# Minibinder mutations at a helix and strand surface of an Algoriphagus methyltransferase

The target is a methyltransferase domain-containing protein from Algoriphagus, or possibly one domain of it: MKDPRYHWEEVYQTKDSTKVGWFQSKPEKSLSCIHKIDLPKDVRIIDVGGGDSLLVDHLLDEGYKGLHVLDISNGALKNAQNRLASKSSQVFWHAQDILQGLDPSLKFDLWHDRAAFHFFTEEKDQIRYREIVSASLNKGGFFIIGTFSPKGPNTCSGLPICQYSIAALSHFFSKSFRLFEGFNYDHITPSGSIQNYSMAILRRR

The starting design is an 80-residue minibinder: MSSNPEKDESLRMSLNLIDVFLEEFKEAFEKKGDKEEWEKFKKLMEKLKKRAEEEGGGKYVTLTEEEFDEFFDFIHKMFD

The predicted pose of the binder on its target:
Amino acid sequence: MKDPRYHWEEVYQTKDSTKVGWFQSKPEKSLSCIHKIDLPKDVRIIDVGGGDSLLVDHLLDEGYKGLHVLDISNGALKNAQNRLASKSSQVFWHAQDILQGLDPSLKFDLWHDRAAFHFFTEEKDQIRYREIVSASLNKGGFFIIGTFSPKGPNTCSGLPICQYSIAALSHFFSKSFRLFEGFNYDHITPSGSIQNYSMAILRRR
Amino acid sequence: MSSNPEKDESLRMSLNLIDVFLEEFKEAFEKKGDKEEWEKFKKLMEKLKKRAEEEGGGKYVTLTEEEFDEFFDFIHKMFD
């Protein structure tokens, strides 16, 4: 894969955030998964590859206090910070490549990833990501992951992606995680195209 | 023998997941043509689905450790 930071900085610098294919005015499926888990409001939550997603806005409104957003694009994180204004000081922002790992002292109770993991098309990167999420979640913590399904697209933003079924996600993460729940859904892009997703909730052993 | 409630909950499978796996495994077996393994998997899932209807209010089922191991053996074989 070419330098992903350059690609994503260009996207967030030049495109209207409400018109990209992954835009959601309300991230209903992610919120539904989080509500089903029903965690205390002071737990640590990280949104990996969150970009300028509105998920953090909704979680702040719901009273969650331990919010982290990670993205490789500093421009995406700046967009979200500007949108949140004074509320942005309640969020921990990480402008970095997730494959470089997180501070070992940071442990989370919820790890959310929608459409970020599936950009890792090389096995070594997939395994590295698996090591990081396994090490970064507390025992009993939850891992919510959404990827394009086998019935969805095989590219996103002009980049190749890996598709996953629910069984494939369960299998790939099975050493450290048990499958808690899973489902497929259709995301309708702003342009009206249909992207089928697999979304799984996994629990750390 | 353990009576740990957290362990018992980790062996729980929702009726929705049973339906998801039935669909995913059927598609995989049609591609491979392995009817015998599909019938074994289907029999396990149908057993669990019936138990969920009788015991879990039609929402979930708790697997025995043997059933859980059998289930993961099927997943492992599929993705080997």
């Amino acid at each position: 894969m070419k330098d992903p930071r350059y690609h994503w900085e260009e996207v967030y610098q030049t495109k209207d955030s409400t018109k990209v294919g992954w835009f959601q005015s309300k991230p209903e499926k992610s919120l539904s998964c989080i509500h089903k888990i029903d965690l205390p409001k002071d737990v640590r939550i990280i949104d990996v590859g969150g970009g300028d997603s509105l998920l953090v806005d909704h979680l702040l409104d719901e009273g969650y206090k331990g919010l982290h957003v990670l993205d490789i694009s500093n421009g995406a994180l700046k967009n979200a910070q500007n949108r949140l204004a004074s509320k942005s000081s309640q969020v921990f922002w990480h402008a970095q490549d997730i494959l470089q790992g997180l501070d070992p002292s940071l442990k989370f109770d919820l790890w959310h990833d929608r459409a970020a993991f599936h950009f890792f098309t090389e096995e070594k990167d997939q395994i590295r990501y698996r090591e990081i999420v396994s090490a970064s979640l507390n025992k009993g913590g939850f891992f919510i992951i959404g990827t394009f399904s086998p019935k969805g697209p095989n590219t996103c933003s002009g980049l190749p992606i890996c598709q996953y079924s629910i069984a494939a996600l369960s299998h790939f993460f099975s050493k450290s995680f048990r499958l808690f729940e899973g489902f497929n859904y259709d995301h309708i892009t702003p342009s009206g195209s249909i992207q089928n997703y697999s979304m799984a909730i996994l629990r750390r052993r | 023998m353990s009576s740990n409630p957290e362990k018992d909950e980790s062996l729980r499978m929702s009726l929705n997941l049973i339906d998801v796996f039935l669909e995913e495994f059927k598609e995989a077996f049609e591609k491979k043509g392995d009817k015998e393994e599909w019938e074994k998997f289907k029999k396990l899932m149908e057993k669990l689905k019936k138990r969920a209807e009788e015991e879990g209010g039609g929402k979930y089922v708790t697997l025995t450790e043997e059933e859980f191991d059998e289930f993961f053996d099927f997943i492992h074989k599929m993705f080997d």

The site on the target combines a helical stretch from I166 to S174, the loop residue S165 just before it, and strand residues F177 to N184 and R203. The binder meets it mainly with helices 1 and 3. All structures and outcomes here are computed, and none rests on a binding measurement. Each variant is made from the best design so far and compared with it.

## Helix 1 and its neighbours

L11→A + L17→F has a strongly negative predicted effect. Binder L11 is a loop residue with no lasting target contact, while L17 in helix 1 rests on target L179, E181 and G182. The variant has no reliable pose. A rigid ring may fit poorly against this strand, although the loop mutation could also contribute.

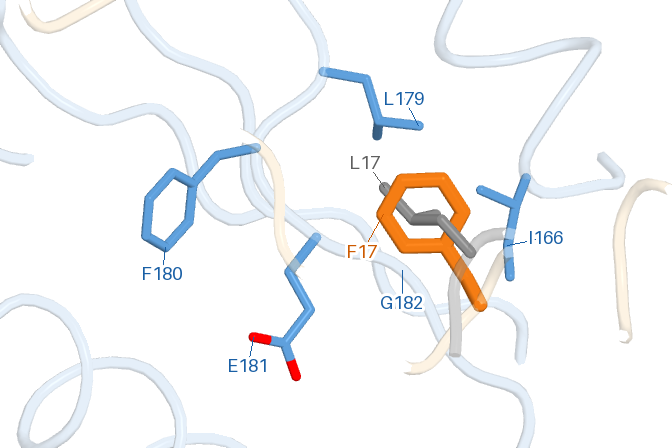
L17→F near target L179, E181 and G182, with the old side chain gray, the new one orange and target residues blue, as in all close-ups. The close-ups each come from a single predicted structure, whose polar contacts are dashed; the text follows the consensus of the predictions, so the two can differ.

With L11→I + F21→Q + F79→H, predicted binding is greatly reduced. Binder F21 lies against target A167 and L179, and F79 in helix 3 covers target A167, A168 and H171. The model cannot place the variant with confidence, perhaps because both side chains become more polar beside largely nonpolar target residues.

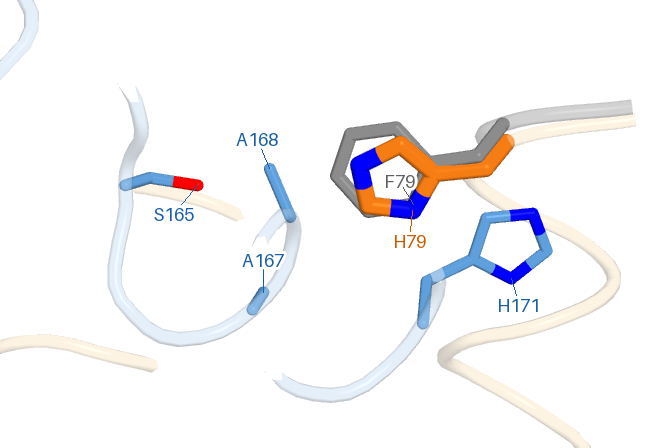
F79→H beside target A167, A168 and H171.

F21→S + E24→T + F68→E is far inferior by the score. Binder S21 no longer reaches target A167 or L179. E24 had hydrogen bonded to the backbone of target I166 and A167, whereas T24 only grazes target S165. The pose shifts, and the hydrogen bonds from binder S14 and N16 to the target strand disappear. New salt bridges, from binder E68 to target R178 and binder D8 to target R203, apparently cannot make up the loss.

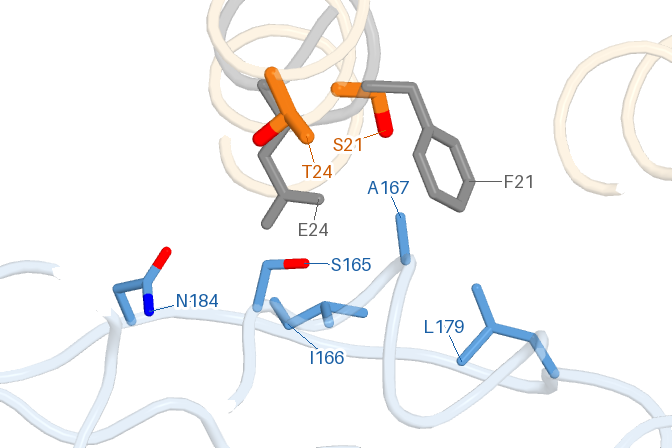
E24→T and F21→S near target S165, I166, A167 and L179.

Predicted affinity decreases sharply for E24→K + F79→R, which yields no dependable pose. Binder E24 sits at the start of the target helix, where exposed backbone NH groups generally favor a carboxylate. Lysine reverses the charge and cannot accept those hydrogen bonds. This is a plausible cause, but the variant also gives up the packing of binder F79.

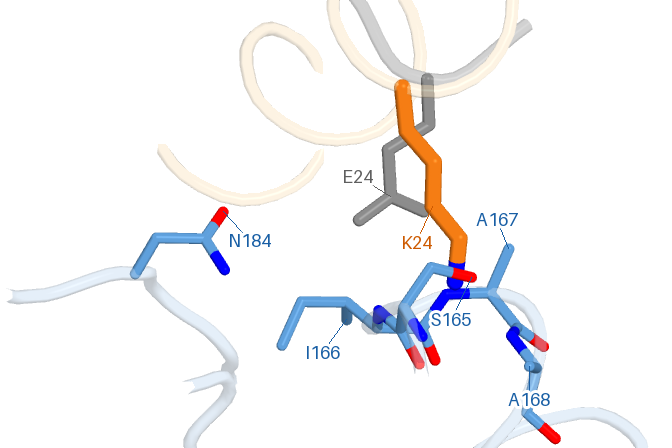
E24→K near target S165, I166 and A167, with the variant laid onto the earlier design's pose.

## Around the target helix

R12→Q + I75→L makes the modelled interaction stronger. Neither side chain at binder position 12 holds a target contact. In helix 3, I75 touches only target H171, while L75 also reaches A167 and S170. Leucine branches farther from the backbone and may spread better over the target helix, though its effect is not isolated. Both mutations are carried forward.

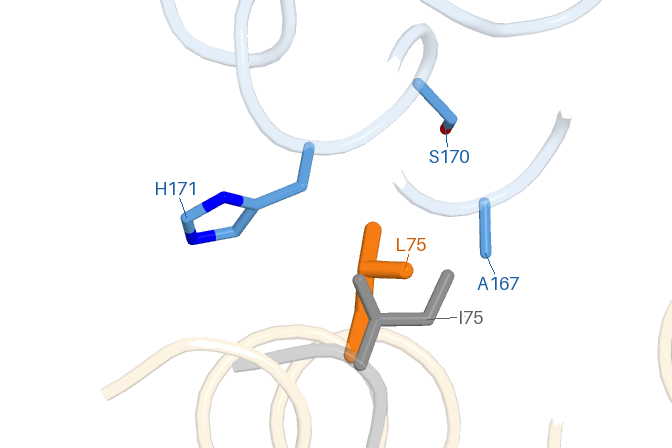
I75→L beside target A167, S170 and H171.

For F25→W + Y60→K + F79→R, the modelled interaction gets much weaker. Binder F25 only brushes target A167, Y60 does the same to target F180, and F79 lies on the target helix. No trustworthy pose remains. Arginine at 79 has now appeared in two such variants, which suggests a poor fit, though it has other mutations alongside it in both.

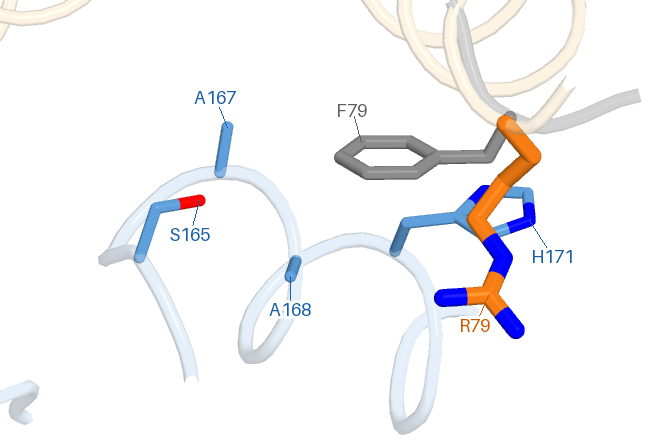
F79→R next to target A167, A168 and H171.

Predicted binding is improved by F21→L + E23→I + F79→N. Binder L21 keeps the contact with target L179 but not A167, N79 retains only target H171, and I23 gives up a salt bridge to target K151. Elsewhere, binder E9, L11 and Q12 engage target R203, R178 and F180, respectively, while N16 loses its hydrogen bonds. The local losses do not explain the gain, which may come from better seating along the target strands. This variant becomes the best design so far.

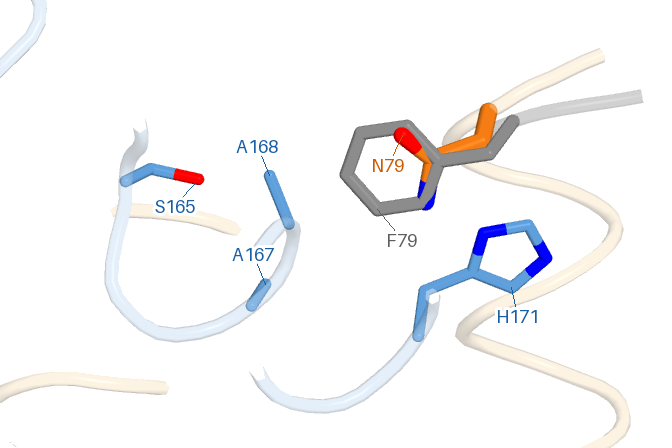
F79→N with target A167, A168 and H171.

The predicted effect of E24→A + N79→H is negative by a wide margin, and the binder's placement becomes uncertain. Alanine cannot reproduce the hydrogen bonds from binder E24 to target S165 and the I166 and A167 backbone. Histidine also alters the side chain facing target H171, so either mutation could be responsible.

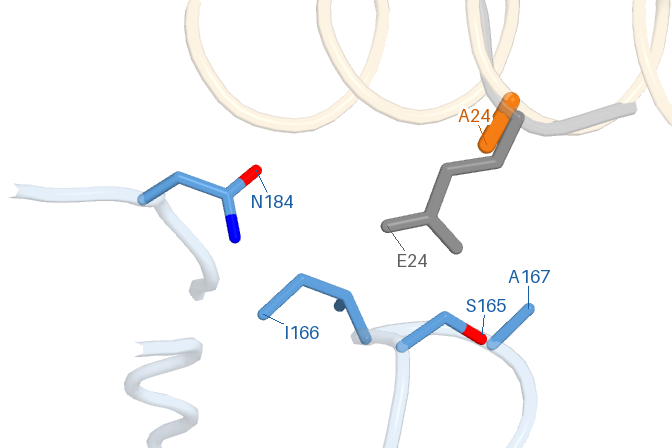
E24→A near target S165, I166 and A167, with the variant superimposed on the earlier design's pose.

## The target strands and the flanking contacts

Q12→L + L17→F + N79→V greatly reduces predicted binding. Before mutation, binder Q12 lies on target F180, L17 on target L179, E181 and G182, and N79 on target H171. As with the earlier L17→F variant, no reliable pose emerges. The repeat adds to the suspicion that a ring at 17 is too bulky, without proving it.

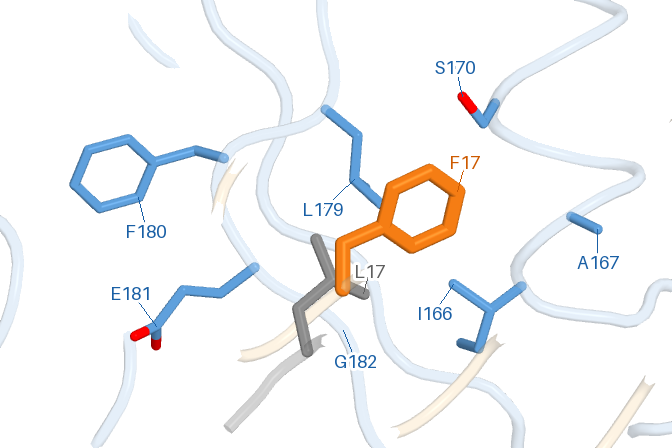
L17→F against target L179, F180, E181 and G182.

Predicted affinity increases with F68→Y + F72→I. Binder Y68 still lies along target R178 and adds a hydrogen bond to the backbone of target L179, which phenylalanine's side chain cannot make. F72 had rested on target S174 and R178, while I72 merely skims S174. Binder H76 gains a hydrogen bond to target H171, and S14 loses its packing on target E181. The new hydrogen bonds may outweigh the lost packing, and the pair is carried forward.

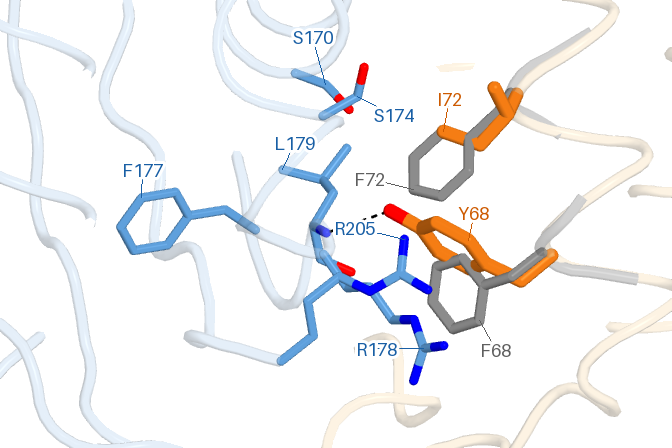
F68→Y and F72→I near target S174, R178 and L179.

E9→D + E24→G weakens the modelled interaction considerably. The shorter binder D9 hardly reaches target R203, the salt-bridge partner of E9. G24 loses the hold on the start of the target helix, and binder V20 and L21 come away from target I166 and L179. Glycine also tends to destabilize helices, so it may loosen this whole face of helix 1.

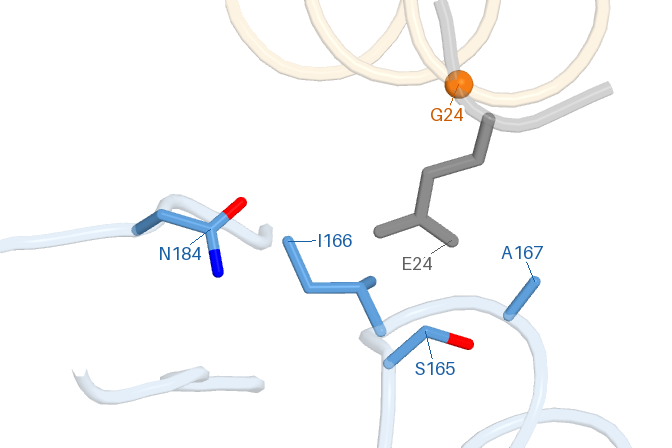
E24→G beside target S165, I166 and A167.

S14→N + L17→M is inferior by the score. Binder N14 preserves the backbone pairing with target F180 and the hydrogen bond to target E181, and it adds packing on E181. M17 keeps leucine's partners and extends to target G182. The contacts do not account for the decline, a reminder that touching more of the target need not improve a design.

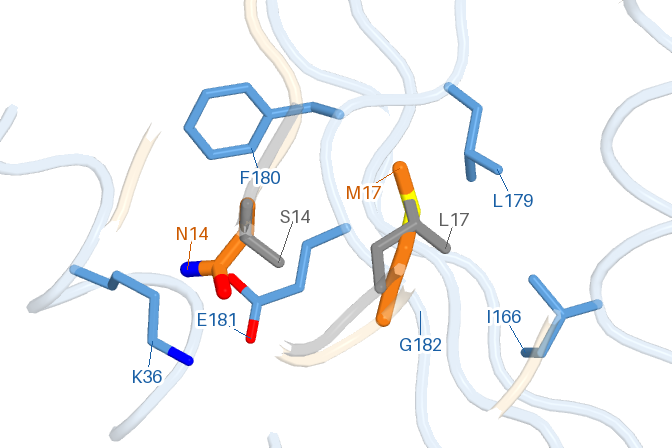
L17→M and S14→N along target L179, F180, E181 and G182.

With D8→P + E9→D, predicted binding is essentially unchanged, so the best design so far stays in place. Binder position 8 has no persistent target contact before or after, and D9 loses the salt bridge to target R203. That bridge therefore seems dispensable, which points to E24→G as the main cause of the drop with E9→D + E24→G.

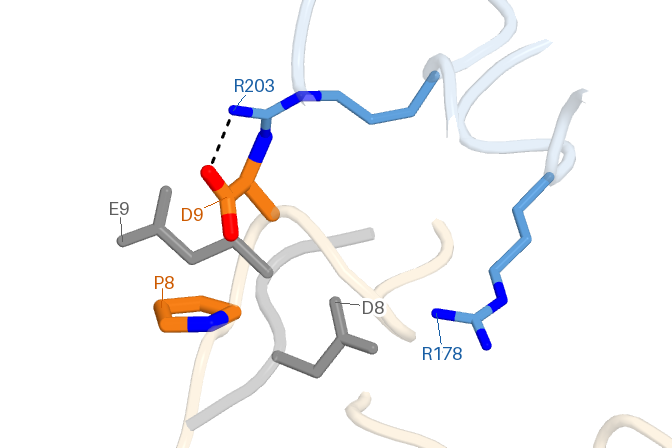
E9→D and D8→P near target R178 and R203.

Y68→W + F71→D + H76→I brings a large decrease in predicted affinity. Binder W68 stays on target R178 but loses the hydrogen bond to the L179 backbone, and D71 abandons the nonpolar contact of F71 with target L179. I76 trades a hydrogen bond to target H171 for packing on the target helix. Binder V20, E24 and L75 each lose some packing, despite new polar contacts elsewhere. Putting a charge where a ring covered target L179 may be especially costly.

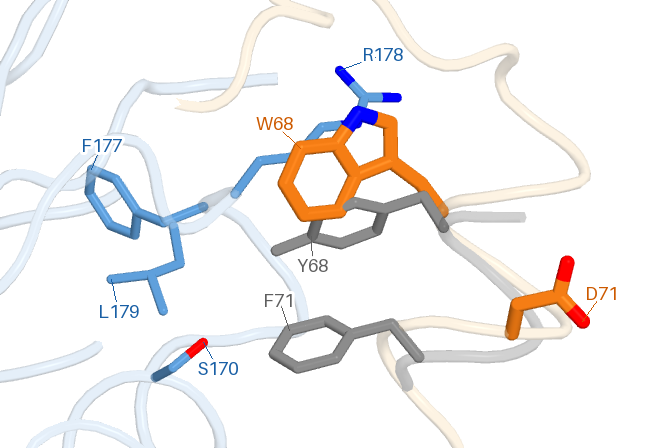
Y68→W and F71→D near target R178 and L179.

The predicted effect is negative for E9→R + F71→W. Binder R9 hydrogen bonds to the backbone of target I37 and touches target F142, but it puts a positive charge near target R203 in place of the salt bridge. W71 remains on target L179, while binder H76 loses its hydrogen bond to target H171. Charge repulsion or the larger ring could be responsible.

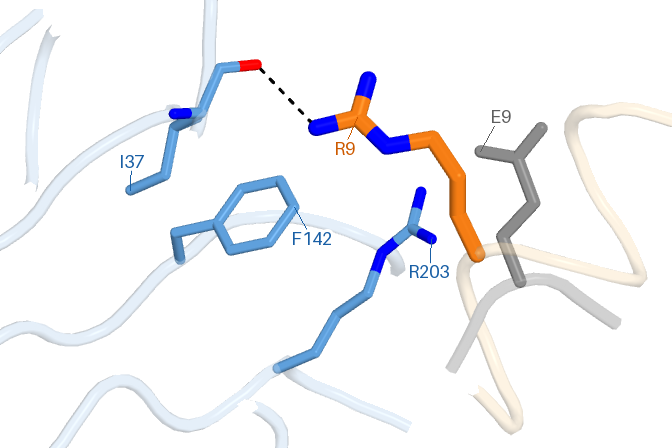
E9→R among target I37, F142 and R203.

The modelled interaction gets far weaker with L11→F + N16→Y + F25→H. Binder F11 rests on target R178 as leucine did, and Y16, like the asparagine before it, only grazes the target strand. H25 loses the contact of F25 with target A167, and binder V20, L21 and E24 lose packing on target I166, L179 and S165. Helix 1 appears to sit less well, though no single mutation can be blamed.

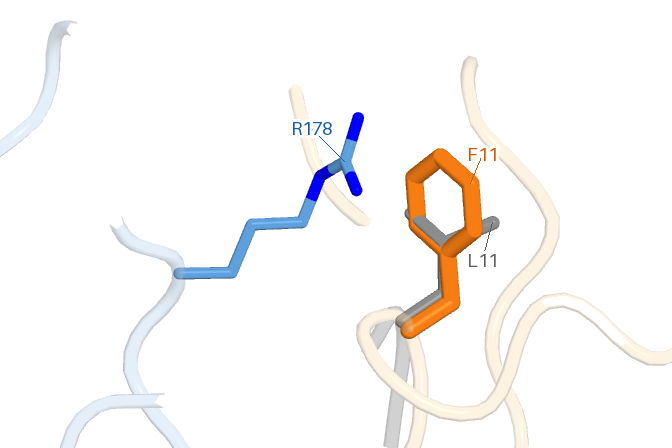
L11→F beside target R178.

L17→Y + L75→K sharply reduces predicted binding and leaves no convincing pose. Binder L17 had packed against target L179, F180 and E181, and L75 against target A167, S170 and H171. A ring at 17 again accompanies a large loss, while lysine brings a charge into a position that was making nonpolar contact. Both may contribute.

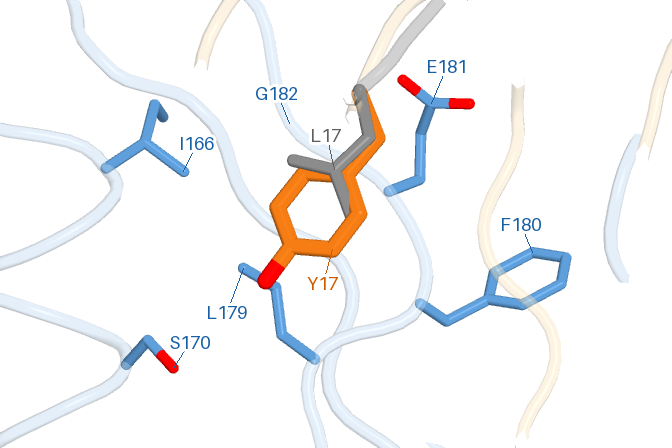
L17→Y near target L179, F180 and E181, with the variant laid onto the earlier design's pose.

## What the target wants from a binder

The best design overall carries R12→Q + F21→L + E23→I + F68→Y + F72→I + I75→L + F79→N. It is far superior to the start by the score, and its interface is predicted with confidence.

Its sequence is: MSSNPEKDESLQMSLNLIDVLLIEFKEAFEKKGDKEEWEKFKKLMEKLKKRAEEEGGGKYVTLTEEEYDEFIDFLHKMND

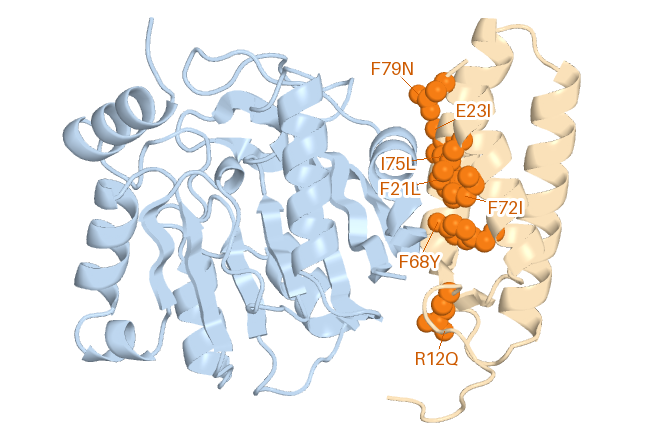
The whole final complex, with the target pale blue, the binder pale orange and the side chains that differ from the start as orange spheres.

The predictions favor glutamate at binder position 24, hydrogen bonded to target S165 and the backbone at the start of the target helix. Around target L179 they favor nonpolar side chains: binder L17, L21 and F71. Binder V20 covers target I166, while F25, L75 and M78 gather on target A167.

Polar contacts border this core. Binder S14 pairs with the backbone of target F180, Y68 offers a hydroxyl to the backbone of target L179, and H76 and N79 hydrogen bond to target H171. The salt bridges from binder positions 9 and 23 appear less important.

The predictions argue against replacing binder E24, putting aromatic rings at 17, placing polar or charged side chains at 21, 25, 71 or 75, and using arginine or histidine at 79. Because every variant combines mutations, these preferences are inferences, firmest where the pattern recurs, as at positions 17 and 24.